A nanobody on the strands of an acyl dehydratase

The target here is an acyl dehydratase from Paracoccaceae, and the binder is a nanobody, a single antibody domain that reaches its target mainly through three loops called CDRs. Every structure and every change in binding described below is a computer prediction, and none has been checked by experiment. Residues are counted straight along each chain, not by an antibody numbering scheme.

Target sequence: MTIAFDFTVTTDRMEAFRSISGDDNPIHFDTFFARERGFDGPIVYGGLLIAEVSRLLGTALPGHGCVWQSLTMKFRRPLLVGERAQLEAEVKHETPPLGIRLIRLTISAGGRRIAEGEAMTLLPEPRSAREAAE

Starting design: QVQLQESGGGLVQPGGSLRLSCAASGSITSNNLVGWYRQAPGKQREPVAISITVSNLRYAEPVKGRFTISRDNAQNKVYLQMNSLKPEDTAVYYCWLYELGLHRESWGQGTQVTVSS

Predicted structure:
């Protein structure tokens, strides 16, 4: 099963992340600073790319109540603020009776690989099952 | 790609025990999930037990309290201790390994377990 989201990180979302994180690195807001560093403009926080993963895993994949066991992301190239991107999630393995999913993640924009990774999600065991196992 | 080879299957009476072993041709690391699946005649292959980490273990409901998975990363081995065996445990048992980061799974050839009087 493969699911994909298109998204764009706007300046208002960049400001929201700056506010909650305290990350004032000028690479994210100052066009001249970013261009001096070889980018075409301000670049998106890696944390906002992870937020898109959270939205996809929490809303688009079946299995409300799944929690993250692990997430690994590699950031290959920057994403520009305002640039349209796609997050793709491919379920590589799932074990419905055991509630384990292994999901391949890819973020791309303009034919470039922005980020790639893997998530493992778990369905928590029901409370009554844990109580019975006591 | 890791190669897996099971051993320890056989014929056993109800109530008996067996220990399955799985040898991996390459290293088993903390980035690997390992486990056991089984397939009974006419049924789909189903998970039995999965070791997410050495200490984070998941079991299918029909085997809880009877089967124990363990792993020895240093010796590249995975085990399944099967106690209180029932006729419905009769199946071919497969070792399974998944490499995080490589998005790659490996399967053994299977070992037959038959629980019969």

In the starting model, the nanobody lies against a group of the target's strands and the loops beside them. Much of that surface is greasy: L98, I100, L102, M120 and L122 all belong to it. Polar and charged residues are mixed in, notably K92, H93, R104, E118 and E125. The binder's L33, I50 and I52 sit on the greasy part. R58 in CDR2 hydrogen-bonds through its side chain to the backbone of the target's L98 and L123, while K64 in the framework forms a salt bridge with the target's E125. From CDR3, W96 rests against the target's H93, and both Y98 and H103 hydrogen-bond to the target's E118. Y37 and E105 each hydrogen-bond to H93. This design is the first lead.

What happens if R58 in CDR2 becomes phenylalanine and W96 in CDR3 becomes threonine, R58F + W96T? Predicted affinity falls sharply, and the lead stays as it is. R58 had been holding the target's L98 and L123 by their backbones while its chain lay along L98, I100 and L122. W96 had been covering the target's H93. The model can't place either replacement reliably. Phenylalanine can't form the hydrogen bonds arginine made, which probably accounts for part of the loss, but the pair doesn't show how the damage divides.

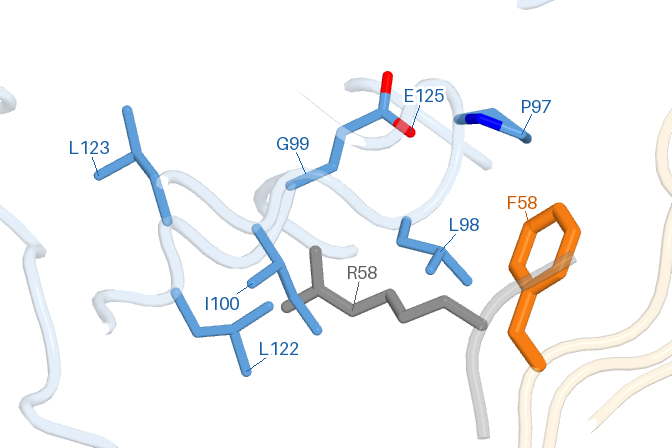
Close-up of R58F, with the old side chain in gray, the new one in orange and the target's P97, L98, G99, I100, L122, L123 and E125 in blue. Dashes in these pictures mark polar contacts in a single prediction; the text goes by what most predictions agree on, which may be fewer bonds.

Does it matter if N32 in CDR1 is swapped for threonine, N32T? Predicted affinity is essentially unchanged, and the edit is not carried forward. Neither asparagine nor threonine has a lasting contact with the target here, so a small polar swap probably has little to act on. The one difference nearby is that the binder's H103 no longer rests against the target's K92.

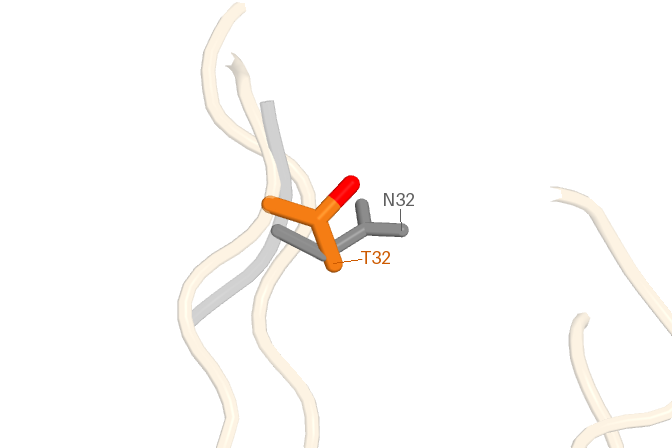
Close-up of N32T, with the old side chain in gray and the new one in orange, and no target residue close enough to be drawn.

Can arginine stand in for the tyrosine at position 98 of CDR3, Y98R? The modelled interaction gets weaker, so the tyrosine stays. Y98 touched the target's K92 and L102 and hydrogen-bonded to E118. The arginine still touches L102 and now meets H93, but the contacts with K92 and E118 are gone, as are the hydrogen bonds that the binder's Y37 and E105 made to H93. New contacts from P47 to the target's T95 and from R58 to E125 don't make up for this in the prediction. The likely cost is the loss of an aromatic ring that also carries a hydroxyl.

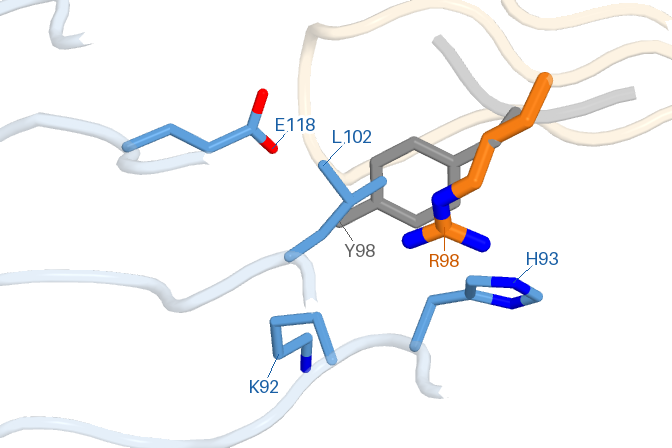
Close-up of Y98R, with the old side chain in gray, the new one in orange and the target's K92, H93, L102 and E118 in blue.

How much does the tryptophan at position 96 of CDR3 contribute, if it is cut back to alanine, W96A? Predicted affinity is lower, and the lead keeps W96. The tryptophan lay against the target's H93, and the model finds no reliable position for the alanine there. Alanine is probably just too small to replace that broad aromatic surface.

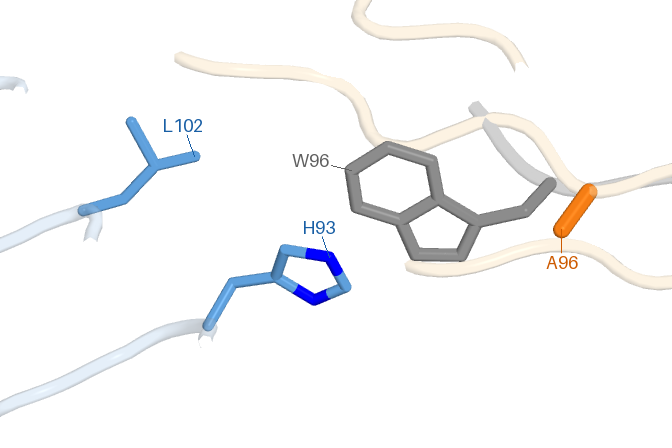
Close-up of W96A, with the old side chain in gray, the new one in orange and the target's H93 and L102 in blue.

What if L33 in CDR1 becomes tyrosine while R58 in CDR2 becomes glutamate, L33Y + R58E? Predicted affinity drops by a large margin, and neither edit is kept. L33 had been tucked against the target's L102 and M120, and R58 had its hydrogen bonds to the backbone of L98 and L123. Neither new side chain settles into a dependable position. Glutamate turns a positive charge negative in a region that already holds the target's E125, so repulsion may contribute, though the share due to L33Y can't be separated.

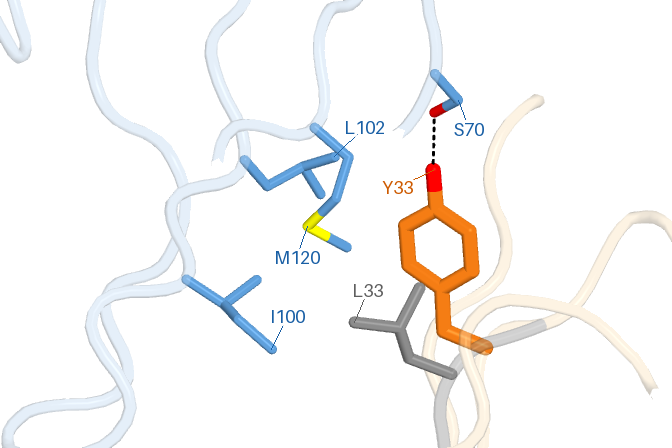
Close-up of L33Y, with the old side chain in gray, the new one in orange and the target's S70, I100, L102 and M120 in blue.

Next, what do glutamate at position 54 of CDR2 and leucine at position 105 of CDR3 do together, V54E + E105L? Predicted affinity is higher, and both edits pass into the current lead. Position 54 has no lasting target contact before or after. At 105, a hydrogen bond to the target's H93 gives way to greasy contact with the same residue. W96 gains a hydrogen bond to H93 and P47 reaches the target's T95, while L100 lets go of M120. Leucine may gain by not having to bury a charge, but the two edits were never tried apart.

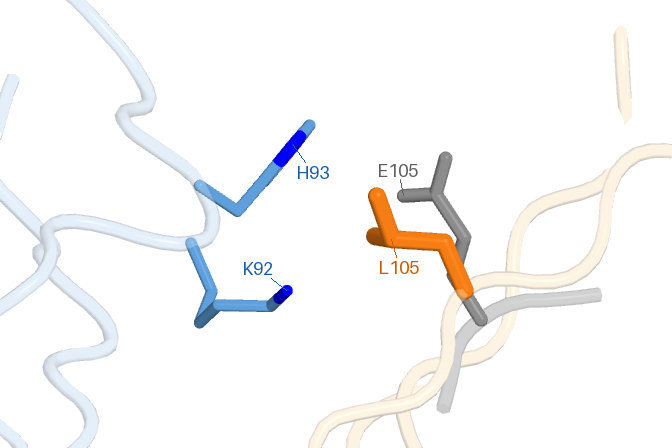
Close-up of E105L, with the old side chain in gray, the new one in orange and the target's K92 and H93 in blue.

Would phenylalanine do the work of the histidine at position 103 of CDR3, H103F? The modelled interaction gets stronger, and F103 joins the current lead. Histidine touched the target's K92, R104 and E118 and hydrogen-bonded to E118. Phenylalanine keeps all three contacts and gives up the hydrogen bond. Elsewhere, R58 now forms a salt bridge with the target's E125, while W96 loses its hydrogen bond to H93 and Y98 its contact with K92. A plausible reason for the gain is that a greasy ring pays less than a polar one to leave water.

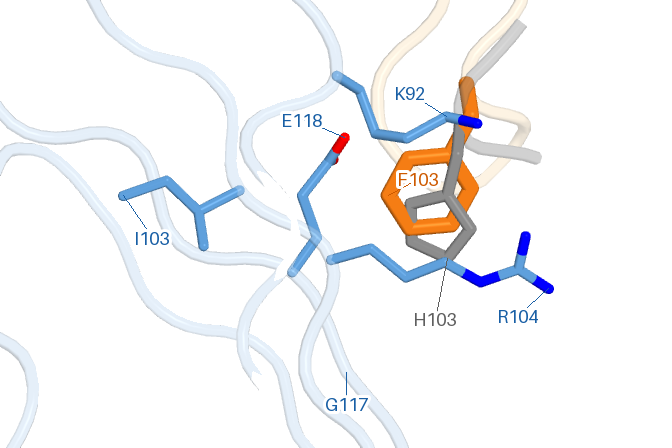
Close-up of H103F, with the old side chain in gray, the new one in orange and the target's K92, I103, R104, G117 and E118 in blue.

What about two neighbors in CDR2, with N56 becoming leucine and L57 becoming arginine, N56L + L57R? Predicted affinity increases, and the current lead takes on both. N56 had hydrogen-bonded to the target's Q69, whereas L56 only grazes Q69 and L122. Position 57 makes no lasting contact with either residue. On contacts alone this looks like a small loss, so they don't explain the gain, and the pair leaves open which edit is responsible.

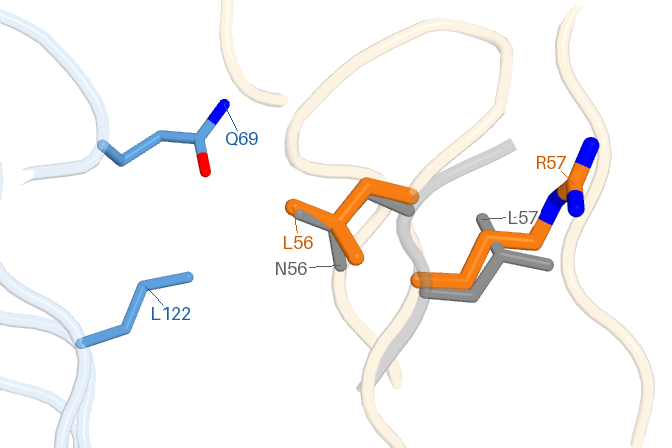
Close-up of N56L and L57R, with the old side chains in gray, the new ones in orange and the target's Q69 and L122 in blue.

With those changes in place, how does histidine compare at position 103, F103H? Predicted affinity decreases, and F103 stays. Histidine keeps the contacts with the target's K92, R104 and E118 and regains the hydrogen bond to E118. L33 also touches L102 again, and Y98 touches K92. More contacts, then, but a weaker prediction. This fits the earlier inference that the cost of burying a polar ring outweighs the extra hydrogen bond.

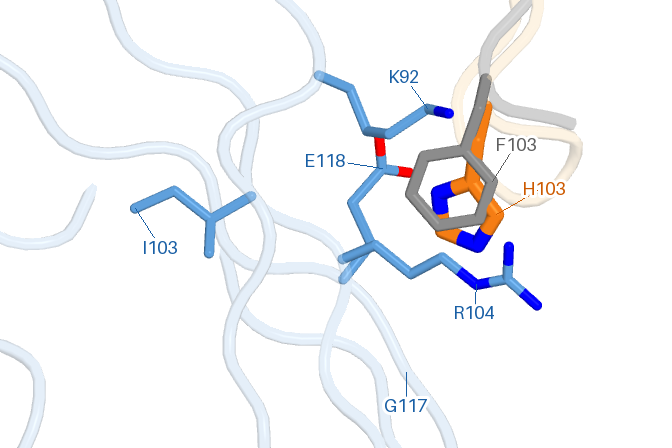
Close-up of F103H, with the old side chain in gray, the new one in orange and the target's K92, I103, R104, G117 and E118 in blue.

Could arginine at position 56 of CDR2 and phenylalanine at position 105 of CDR3 work together, L56R + L105F? The modelled interaction is weaker, and the current lead keeps both leucines. Yet the arginine hydrogen-bonds to the target's Q69 and lies on L122, the phenylalanine touches L102 as well as H93, and I52 gains contacts with Q69 and L122. The contacts point the other way and don't explain the result.

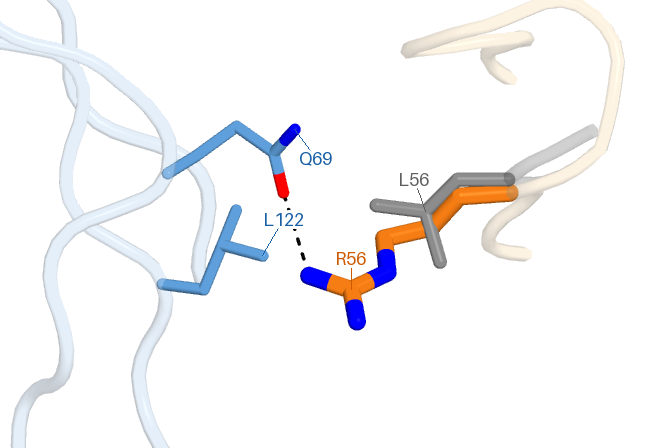
Close-up of L56R, with the old side chain in gray, the new one in orange and the target's Q69 and L122 in blue.

How does the design respond when I50 in CDR2 becomes threonine and L100 in CDR3 becomes isoleucine, I50T + L100I? Predicted affinity is lower, and neither edit is adopted. I50 spanned the target's T95, L98 and I100, while threonine reaches only I100. Position 100 has the same faint contacts with L102, E118 and M120 either way. Y37 also trades its hydrogen bond to H93 for contact with T95, and Y98 now meets H93. Threonine is smaller and more polar than isoleucine, which may suit this greasy patch less well, though the edits were only tried together.

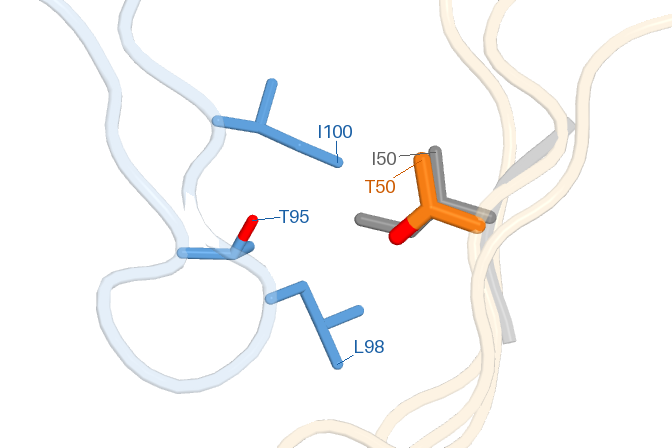
Close-up of I50T, with the old side chain in gray, the new one in orange and the target's T95, L98 and I100 in blue.

Can an uncharged polar chain replace the tyrosine at position 98, Y98Q? Predicted affinity falls steeply, and Y98 remains. In the current lead it touches the target's L102 and E118 and hydrogen-bonds to E118. Glutamine keeps only L102. The contacts that Y37 and L105 made with H93 vanish too, although I52 picks up Q69. As with arginine, the missing aromatic ring is a likely reason.

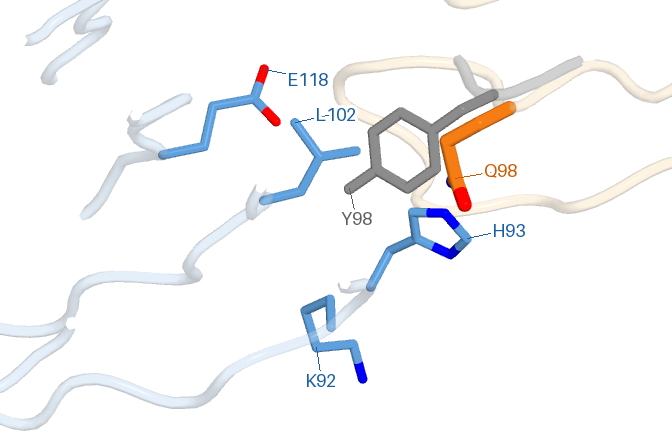
Close-up of Y98Q, with the old side chain in gray, the new one in orange and the target's K92, H93, L102 and E118 in blue.

Does adding polarity at two CDR3 positions change the picture, with F103Y + L105H? The modelled interaction weakens, and the current lead stands. Tyrosine keeps every contact phenylalanine had and adds a side-chain hydrogen bond to the backbone of the target's G117. Histidine still touches H93, and L56 sits more firmly on Q69. No lost contact accounts for the drop. Burying more polar groups may be the cost, but the pair can't say at which position.

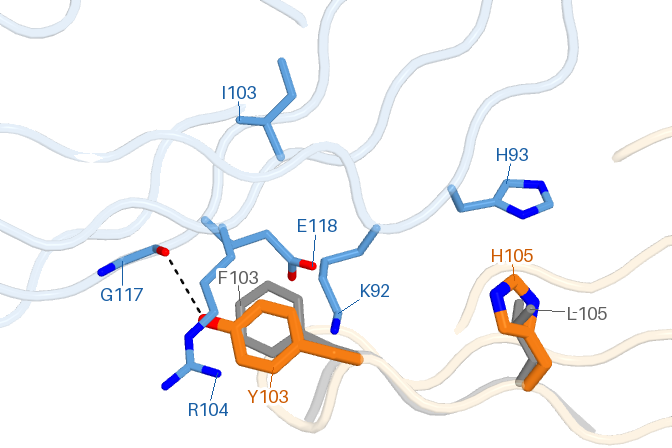
Close-up of F103Y and L105H, with the old side chains in gray, the new ones in orange and the target's K92, H93, I103, R104, G117 and E118 in blue.

And aspartate at position 98 with tryptophan at position 100, Y98D + L100W? Predicted affinity is far lower, and both edits are dropped. Y98's contacts with the target's L102 and E118 disappear, as do the faint ones from L100, and the model is unsure where either new side chain goes. Aspartate would bring a negative charge toward the acidic E118, a likely source of trouble, though the tryptophan may share the blame.

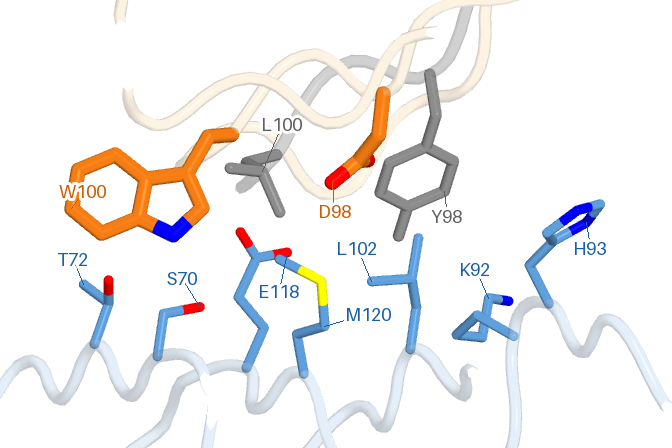
Close-up of Y98D and L100W, with the old side chains in gray, the new ones in orange and the target's S70, T72, K92, H93, L102, E118 and M120 in blue.

Finally, what if N32 in CDR1 becomes tyrosine while position 103 goes back to histidine, N32Y + F103H? Predicted affinity drops heavily, and the current lead is unchanged. Y32 finds no lasting contact with the target. H103 still touches K92 and E118 but not R104, and Y98 shifts onto H93, losing its hydrogen bond to E118. F103H alone, tried on this same lead, cost less, so the bulky tyrosine probably adds to the harm.

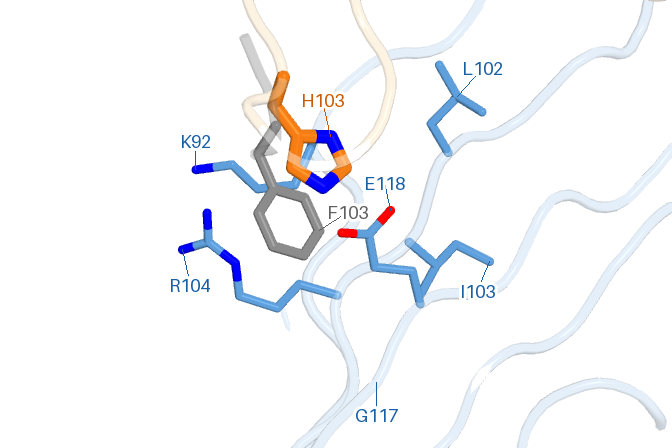
Close-up of F103H, with the old side chain in gray, the new one in orange and the target's K92, L102, I103, R104, G117 and E118 in blue.

The best design overall is therefore the starting nanobody with V54E, N56L, L57R, H103F and E105L. Its predicted affinity is far higher than the start's, and its modelled interface is held with moderate confidence.

Final design: QVQLQESGGGLVQPGGSLRLSCAASGSITSNNLVGWYRQAPGKQREPVAISITESLRRYAEPVKGRFTISRDNAQNKVYLQMNSLKPEDTAVYYCWLYELGLFRLSWGQGTQVTVSS

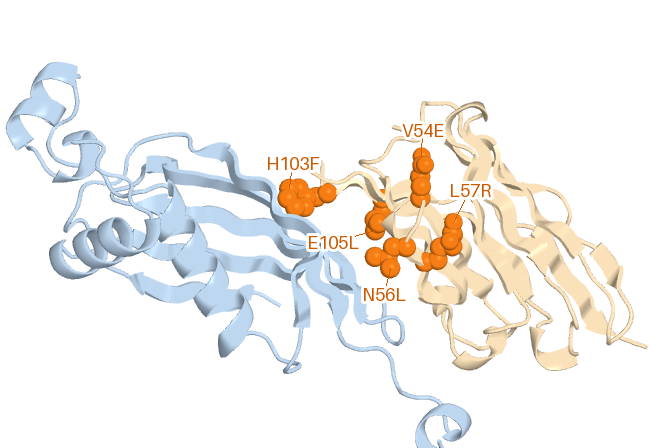
The whole final complex, with the target in pale blue, the binder in pale orange and the side chains that differ from the start shown as orange spheres.

What does this target seem to want from a binder? The predictions most clearly favor tyrosine at position 98, where it meets the target's L102 and E118. Arginine, glutamine and, in a pair, aspartate all do worse. They also favor a large aromatic at 96 against the target's H93, since alanine alone weakens the result. At 103, beside K92, R104 and E118, phenylalanine is preferred to histidine in both direct comparisons, and tyrosine did no better in its one paired test.

In CDR2, the predictions favor arginine at 58, which holds the backbone of L98 and L123 and, in the final model, pairs with E125. Phenylalanine and glutamate there both came with large losses, though each had a partner edit. Greasy side chains look suited to 33 and 50, and leucine to 56 and 105, but those positions were only tested in pairs. K64 and G101, which reach E125 and E118, were never varied, so their value is inferred from contacts alone.

The things to avoid are acidic side chains near E118 and E125, small side chains where a broad aromatic covers H93, and polar swaps made only to win another hydrogen bond. Several candidates gained contacts and were still predicted to bind less well, so a longer list of contacts is not by itself a sign of a better design.